# Editing a nanobody against a DUF3168 domain-containing protein from Burkholderiales

Target sequence: MSIEPEIYSLLNTLAGGHVYPDATPDDPVFPCIVYQQVGGEAYEYLERKLPDHEHSRIQISVWAQTRDEVGPIARAARKAIIENTNFSSVETYGAPVWLYEEALGLYGSRQDFGIWLKIS

Starting nanobody, numbered sequentially along the chain: EVQLVESGGGVVQPGGSLRLSCAASGFTFKNQILYWYRQAAGIERELIARIDTDGRATYVDSVKGRFTISRDNSENTMYLQMNSLRAEDTGLYYCAKPGSLSPYYPTLIWGQGTLVTVSS

Folding the sequences together gives this model.
């Protein structure tokens, strides 16, 4: 099981389906969700065995034209990730961070998750 | 290809009026937030007005009550009605739309600009 297809499948009904890895297209439609792997712990050792779990740090960003749109989407995304039984465990790194991008006049949120996934 | 083409700039006396147009193509105009920016000599471009997909407008304080942003989705055109013009309104006026968004790197797509000169 790979982390990015699983994240997409959890989120693709939110934000009107405007859910993208890494960045939106050049003509974004709001609201939207961008997800990105921003890290993770690698437990591959010089031992000739791969671990049976993989750790990924996933960042979820929500962007919308109004603050009132951001909150429900961010909460639904957080709920979907935390409650997904296909993940062995999920770490959260505090509450979602609220954002305002002044250059674009957009409201957003950002939150990170540490996710343990069974490889086999 | 996305195109944003400004027109309507010119020379006007203080207290006068101008109406700028931004003709757009290459994207779904009605689904997009649109902006007017201006740039005086030696200064970075500044956002002056924003119009969302529902037609809600916001303005910086220096133009509130004098400038009106509007959009005509049937003509794929945005407008800026500028009244009570002052010498400090002189500058190059750009229309813009959001480009691709990543979690940390908002981008804008710009027109070529139209020059407004308010001669005192």
């Amino acid at each position: 099981m790979s982390i990015e297809p699983e994240i997409y499948s959890l989120l693709n009904t939110l934000a009107g389906g405007h859910v993208y890895p890494d960045a939106t297209p050049d003509d974004p439609v709001f609201p939207c969700i961008v997800y990105q792997q921003v890290g993770g712990e690698a437990y591959e050792y010089l031992e000739r065995k791969l671990p049976d779990h993989e750790h990924s740090r996933i960042q979820i960003s929500v962007w919308a034209q109004t603050r009132d749109e951001v909150g429900p989407i961010a909460r639904a995304a957080r709920k979907a990730i935390i409650e997904n039984t296909n993940f062995s465990s999920v770490e959260t790194y505090g509450a979602p961070v609220w954002l305002y991008e002044e250059a674009l006049g957009l409201y957003g949120s950002r939150q990170d998750f540490g996710i343990w996934l069974k490889i086999s | 290809e996305v195109q944003l083409v400004e027109s309507g700039g010119g020379v006007v006396q203080p207290g006068g009026s101008l109406r700028l147009s931004c003709a757009a193509s290459g994207f779904t105009f009605k689904n997009q937030i649109l902006y007017w920016y201006r740039q005086a000599a030696g200064i970075e471009r500044e956002l002056i007005a924003r119009i969302d997909t529902d037609g809600r407008a916001t303005y910086v304080d220096s133009v509130k009550g004098r400038f009106t942003i509007s959009r005509d989705n049937s003509e794929n055109t945005m407008y800026l009605q500028m009244n009570s013009l002052r010498a400090e309104d002189t500058g190059l006026y750009y229309c813009a739309k959001p480009g691709s968004l990543s979690p940390y790197y908002p981008t804008l797509i710009w027109g070529q600009g139209t020059l407004v000169t308010v001669s005192s």

All structures and binding outcomes here were computed from models of the complex, not measured.

## Candidate 1: P103Y

P103Y ranked level with the starting design, which remained the baseline. In the binder's CDR3, Pro103 had rested against target Val34. Tyrosine instead lay against target Gln59 and Arg110 and hydrogen-bonded to the arginine, apparently an even trade.

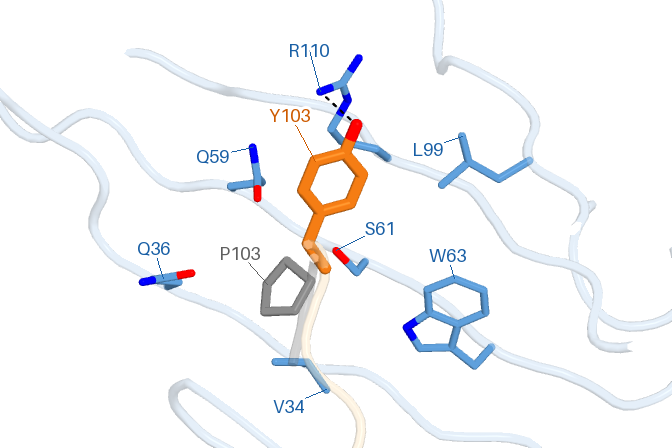
P103Y is shown near target Val34, Gln59 and Arg110, with the old side chain gray, the new one orange and target residues blue. Here and below, any dashes link polar atoms that lie close in one sampled model; only those that persist from model to model count as bonds in the text.

## Candidate 2: L101I + P103I

L101I + P103I left predicted affinity essentially unchanged and was not kept. In CDR3, Ile101 preserved leucine's backbone hydrogen bonds to target Thr24 and its contacts with Phe30 and Trp63, while adding packing against Thr24 and Pro28. Ile103 spread across the target strands bearing Val34 and Gln59. These extra contacts brought no evident advantage.

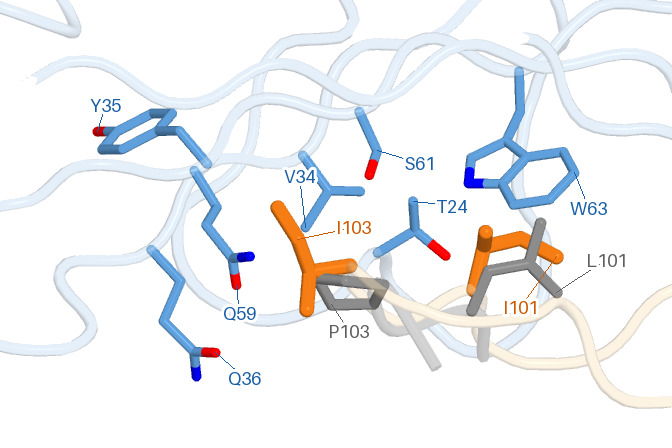
L101I + P103I is shown with target Thr24, Val34, Gln59 and Trp63.

## Candidate 3: G99S + S102T

G99S + S102T gave a large predicted loss. Both CDR3 residues had made only glancing contact, Gly99 with the target loop from Thr24 to Pro28, and Ser102 with target Asp22, Ala23 and Trp63. The candidate could not be placed reliably on the target. Losing glycine's small size or flexibility may have disturbed CDR3, but the pair did not isolate that effect.

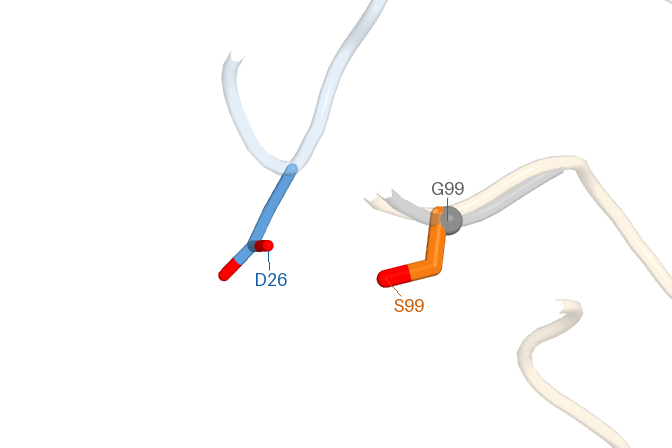
G99S is shown beside target Asp26.

## Candidate 4: I33S + G99F + P103S

The calculation strongly disfavored I33S + G99F + P103S. Ile33 in CDR1 had contacted target Phe30, Gln65 and Leu106, and Pro103 had met target Val34. The serines removed nonpolar surface, while phenylalanine put a ring where there had been no side chain. Any of these could have mattered, and no dependable model of the complex emerged.

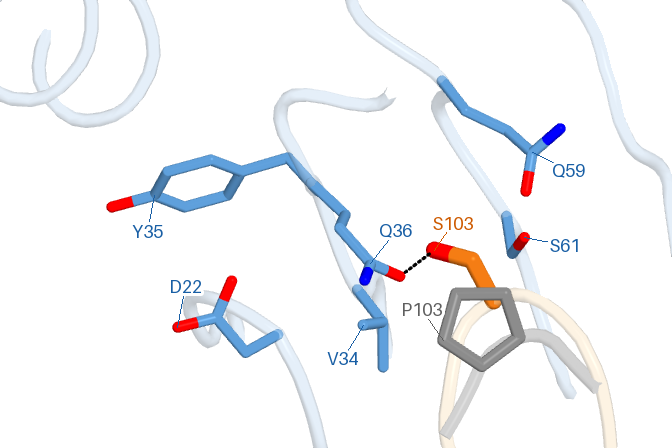
P103S is shown near target Val34, Gln36 and Ser61.

## Candidate 5: R50H + L101E + Y104Q

R50H + L101E + Y104Q ranked far lower than the baseline. Arg50 in CDR2 had hydrogen-bonded to the backbone of target Gly105, and Tyr104 in CDR3 had engaged target Gln59 and Arg110. The new binding geometry was uncertain. The shorter replacements may have missed those partners, and a charge at binder position 101 probably suited target Phe30 and Trp63 poorly.

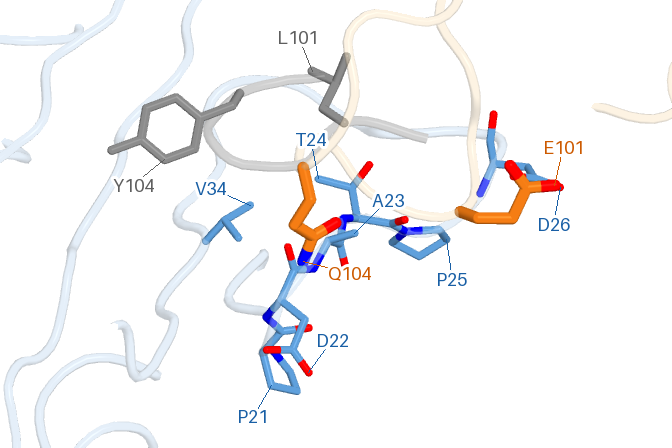
L101E + Y104Q is laid onto the earlier design's pose, with target Pro21 through Asp26 and Val34.

## Candidate 6: G99N + T107V

Predicted affinity was much lower with G99N + T107V. Binder Thr107, in CDR3, had only grazed target Leu104, so neither edit replaced a major contact, yet the complex could not be modelled with confidence. This cast further suspicion on replacing Gly99, although another edit again accompanied it.

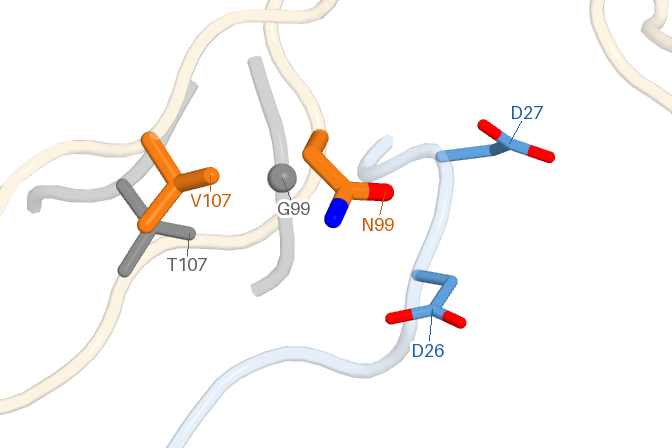
G99N + T107V is shown with target Asp26 and Asp27.

## Candidate 7: F27L + T53H + L101Y

F27L + T53H + L101Y produced a large predicted loss. Phe27 in CDR1 had leaned on target Asp27, and Thr53 in CDR2 had hydrogen-bonded to target Gln65. Tyrosine may have been too bulky for leucine's place beside target Phe30 and Trp63, but with combined edits and no trustworthy structure, the cause stayed open.

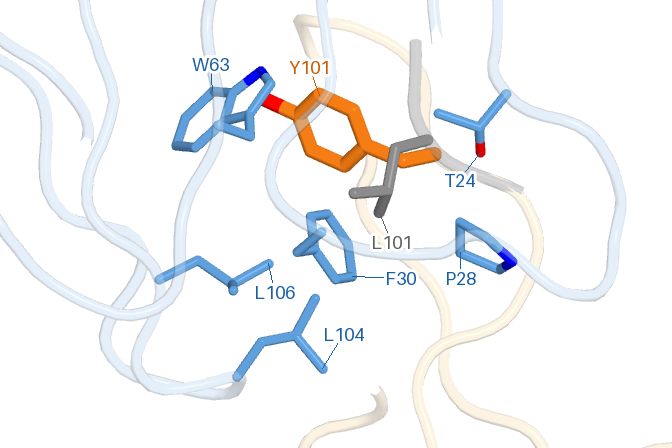
L101Y is shown among target Thr24, Pro28, Phe30 and Trp63.

## Candidate 8: P98T + L101I

P98T + L101I produced a large predicted gain and became the baseline. Thr98 in CDR3 touched target Phe30, as proline had, and Ile101 again added packing against target Thr24 and Pro28.

Contacts also shifted elsewhere. Framework Leu47 met target Ala103, and binder Arg50 gained a hydrogen bond to the backbone of target Glu102 while losing one to Gly105. Binder Tyr37 lost its bond to target Ala103, and binder Ile33 left target Phe30. Removing proline's constraint may have let the interface settle differently. L101I had brought no gain alongside P103I, which hinted at a role for P98T, but neither edit was tested alone.

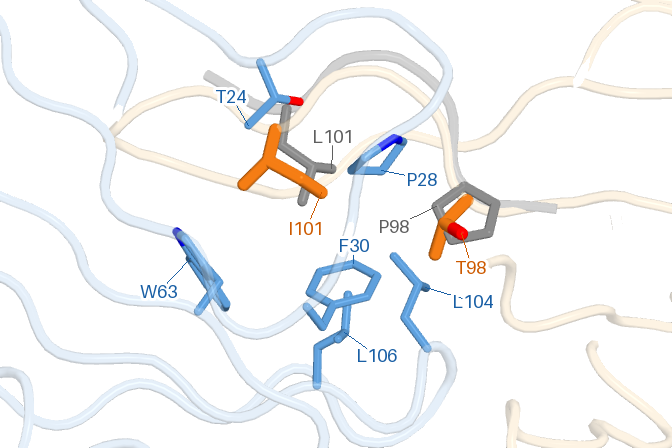
P98T + L101I is shown with target Thr24, Pro28, Phe30 and Trp63.

## Candidate 9: T98L

T98L ranked lower, so Thr98 stayed. Leucine reached target Leu106 as well as Phe30, but binder Ile33 lost its own contact with Leu106, and binder Thr53 lost packing and a backbone hydrogen bond with target Gln65. The larger side chain seemed to gain its contact at its neighbors' expense.

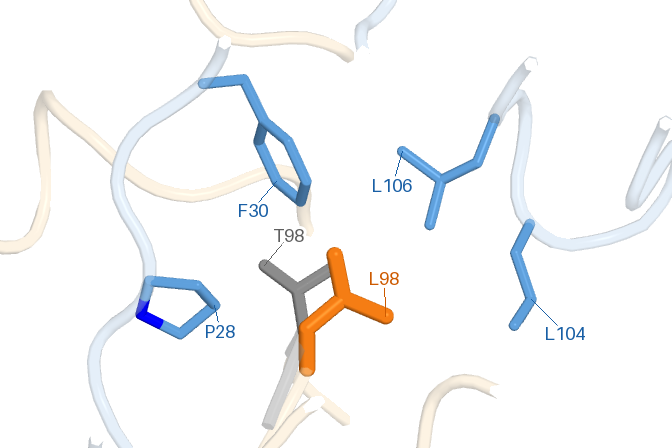
T98L is shown near target Phe30 and Leu106.

## Candidate 10: Y35R + S100I + Y104L

Y35R + S100I + Y104L was heavily disfavored by the calculation. Tyr35 in CDR1 had both covered target Leu104 and hydrogen-bonded to its backbone, a double role that flexible, charged arginine might fill poorly. In CDR3, Ser100 had bonded to the backbone of target Thr24 through a hydroxyl that isoleucine lacks, and Tyr104 had contacted target Gln59. The model was too uncertain to show which change mattered.

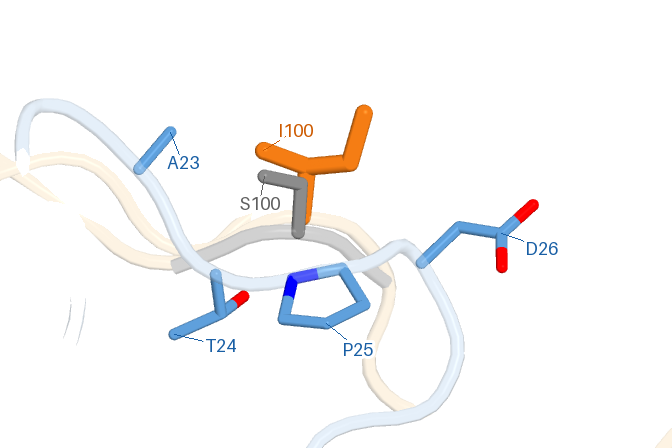
S100I is shown beside target Ala23 through Asp26.

## Candidate 11: S102T

Predicted affinity was higher with S102T, which joined the baseline. Binder Ser102 had made a backbone hydrogen bond to target Trp63, whereas threonine only brushed target Asp22, Ala23, Val34 and Trp63. The contacts did not explain the gain; threonine's branching may have steadied CDR3. The result also pointed toward G99S as the liability in candidate 3, though the baseline differed.

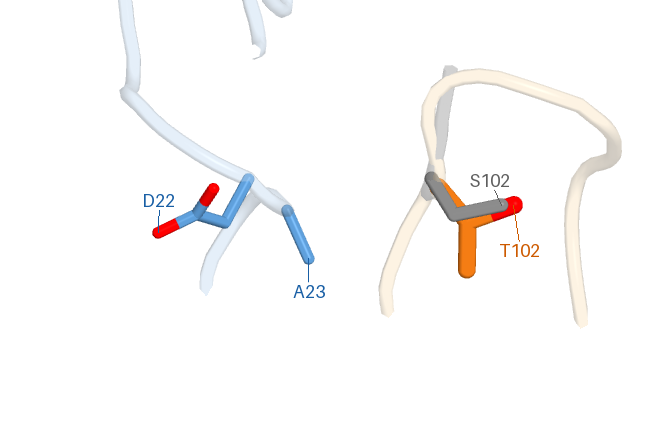
S102T is shown beside target Asp22 and Ala23.

## Candidate 12: N31F + Q32N + R50W

A large predicted loss followed N31F + Q32N + R50W. In CDR1, Asn31 had touched target Val29, and Gln32 had hydrogen-bonded to target Asp27 and the Pro28 backbone. Binder Arg50 had bonded to the backbone of target Glu102 and Ala103. No reliable arrangement was found, but asparagine has less reach than glutamine, and tryptophan could hardly reproduce arginine's several hydrogen bond donors.

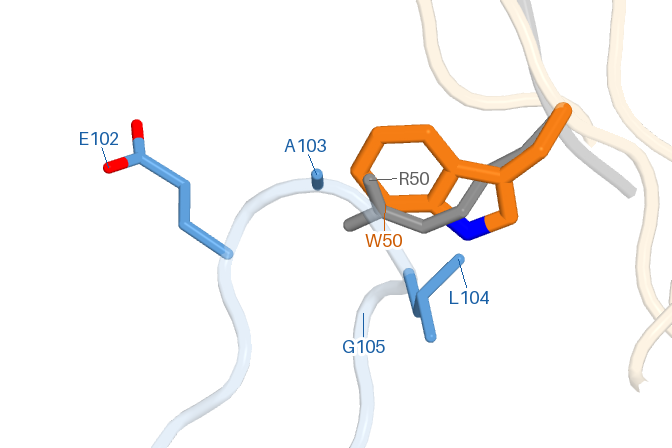
R50W is shown with target Glu102 through Gly105.

## Candidate 13: P106I

P106I made no appreciable difference to the ranking and was not retained. In CDR3, isoleucine covered the same target residues as proline: Trp63, Glu101, Leu104 and Leu106. This largely nonpolar patch appeared to accept either side chain, despite some lost packing elsewhere.

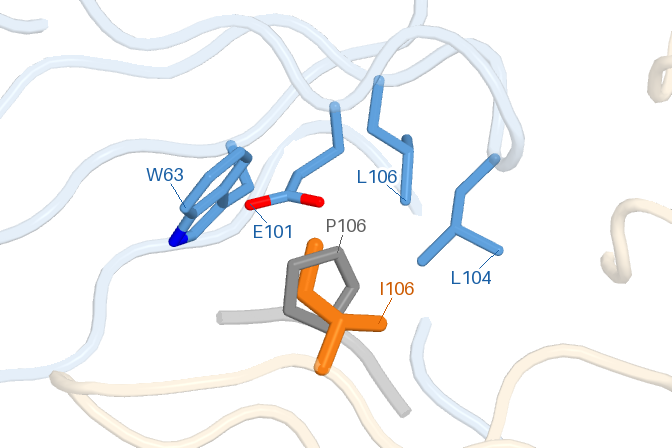
P106I is shown against target Trp63, Glu101, Leu104 and Leu106.

## Candidate 14: G99Q

G99Q ranked far lower than the baseline. Gln99 formed a main-chain hydrogen bond with target Asp27, and binder Lys97 gained a salt bridge to that residue. However, Phe27, Thr28 and Gln32 in CDR1 each lost an interaction with the same aspartate. This isolated edit suggested that a side chain at position 99 upset the fit around the target loop, even when new bonds formed.

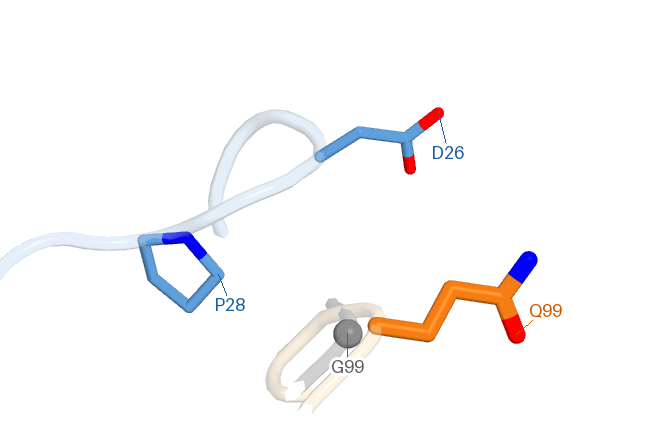
G99Q is shown near target Asp26 and Pro28.

## Candidate 15: K30S + T98P + Y105R

With K30S + T98P + Y105R, predicted affinity fell sharply. Position 30 in CDR1 had no persistent target contact before or after, and position 105 in CDR3 lost only a faint one with target Trp63. Restored Pro98 scarcely reached target Phe30, and the shifts of binder Ile33, Tyr37 and Leu47 seen in candidate 8 reversed. That implicated proline without excluding the other edits.

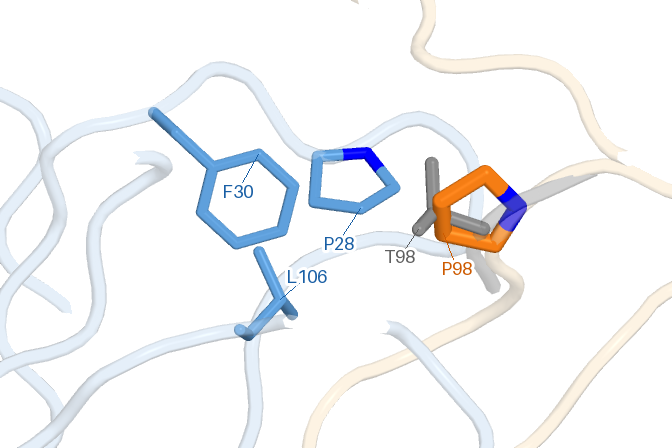
T98P is shown with target Pro28, Phe30 and Leu106.

## Candidate 16: D54A + I101L + P103I

The calculation favored D54A + I101L + P103I, and all three edits were kept. Position 54 in CDR2 had no lasting target contact as either residue. Leu101 retained isoleucine's contacts except that with target Cys32. Ile103 gave up target Asp22, kept Val34, Gln36 and a backbone hydrogen bond to Ser61, and added Tyr35, Gln59, Ile60 and Arg110 on the target's strands. Broader packing plausibly helped, but P103I was never isolated and had been part of the neutral candidate 2.

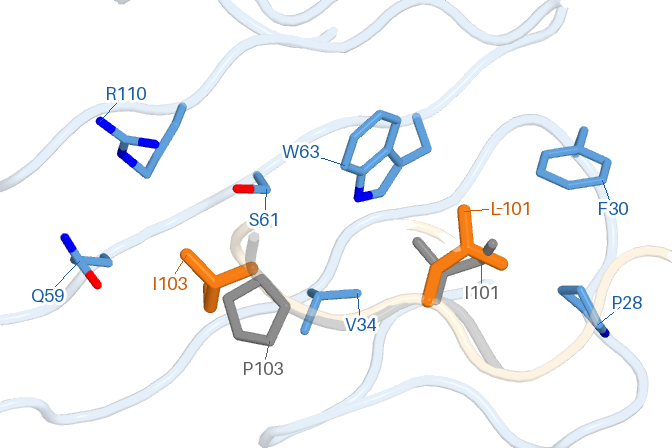
I101L + P103I is shown with target Phe30, Val34, Gln59, Trp63 and Arg110.

## D54A + P98T + S102T + P103I

Candidate 16 was the best design overall. It carried these four net edits and ranked far higher than the start, with a confidently predicted interface.

Final sequence: EVQLVESGGGVVQPGGSLRLSCAASGFTFKNQILYWYRQAAGIERELIARIDTAGRATYVDSVKGRFTISRDNSENTMYLQMNSLRAEDTGLYYCAKTGSLTIYYPTLIWGQGTLVTVSS

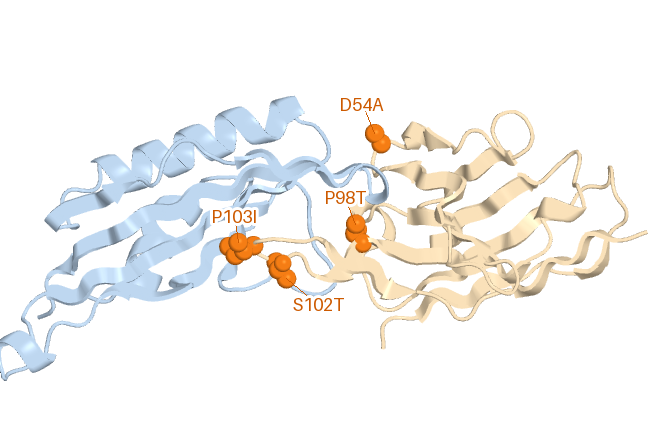
The whole final complex is shown with the target pale blue, the binder pale orange and side chains that differ from the start as orange spheres.

The predictions favored a CDR3 with leucine or isoleucine at 101, packed against target Phe30 and Trp63 and bonded through its backbone to Thr24. Around it, they preferred threonine at 98 and 102 and glycine at 99. Isoleucine at 103 suited the target's strands, although proline and tyrosine were tolerated, and either proline or isoleucine served at 106.

The favored designs also kept binder Gln32, Tyr35, Arg50, Thr53, Ser100 and Tyr104, all hydrogen bond partners of the target in the final model. These were edited only in combinations, so their individual worth remained uncertain. The calculations argued against replacing Gly99, against leucine and probably proline at 98, and more tentatively against charged or aromatic residues at 101. Added contacts did not ensure a predicted gain, particularly when they displaced those of CDR1 and CDR2.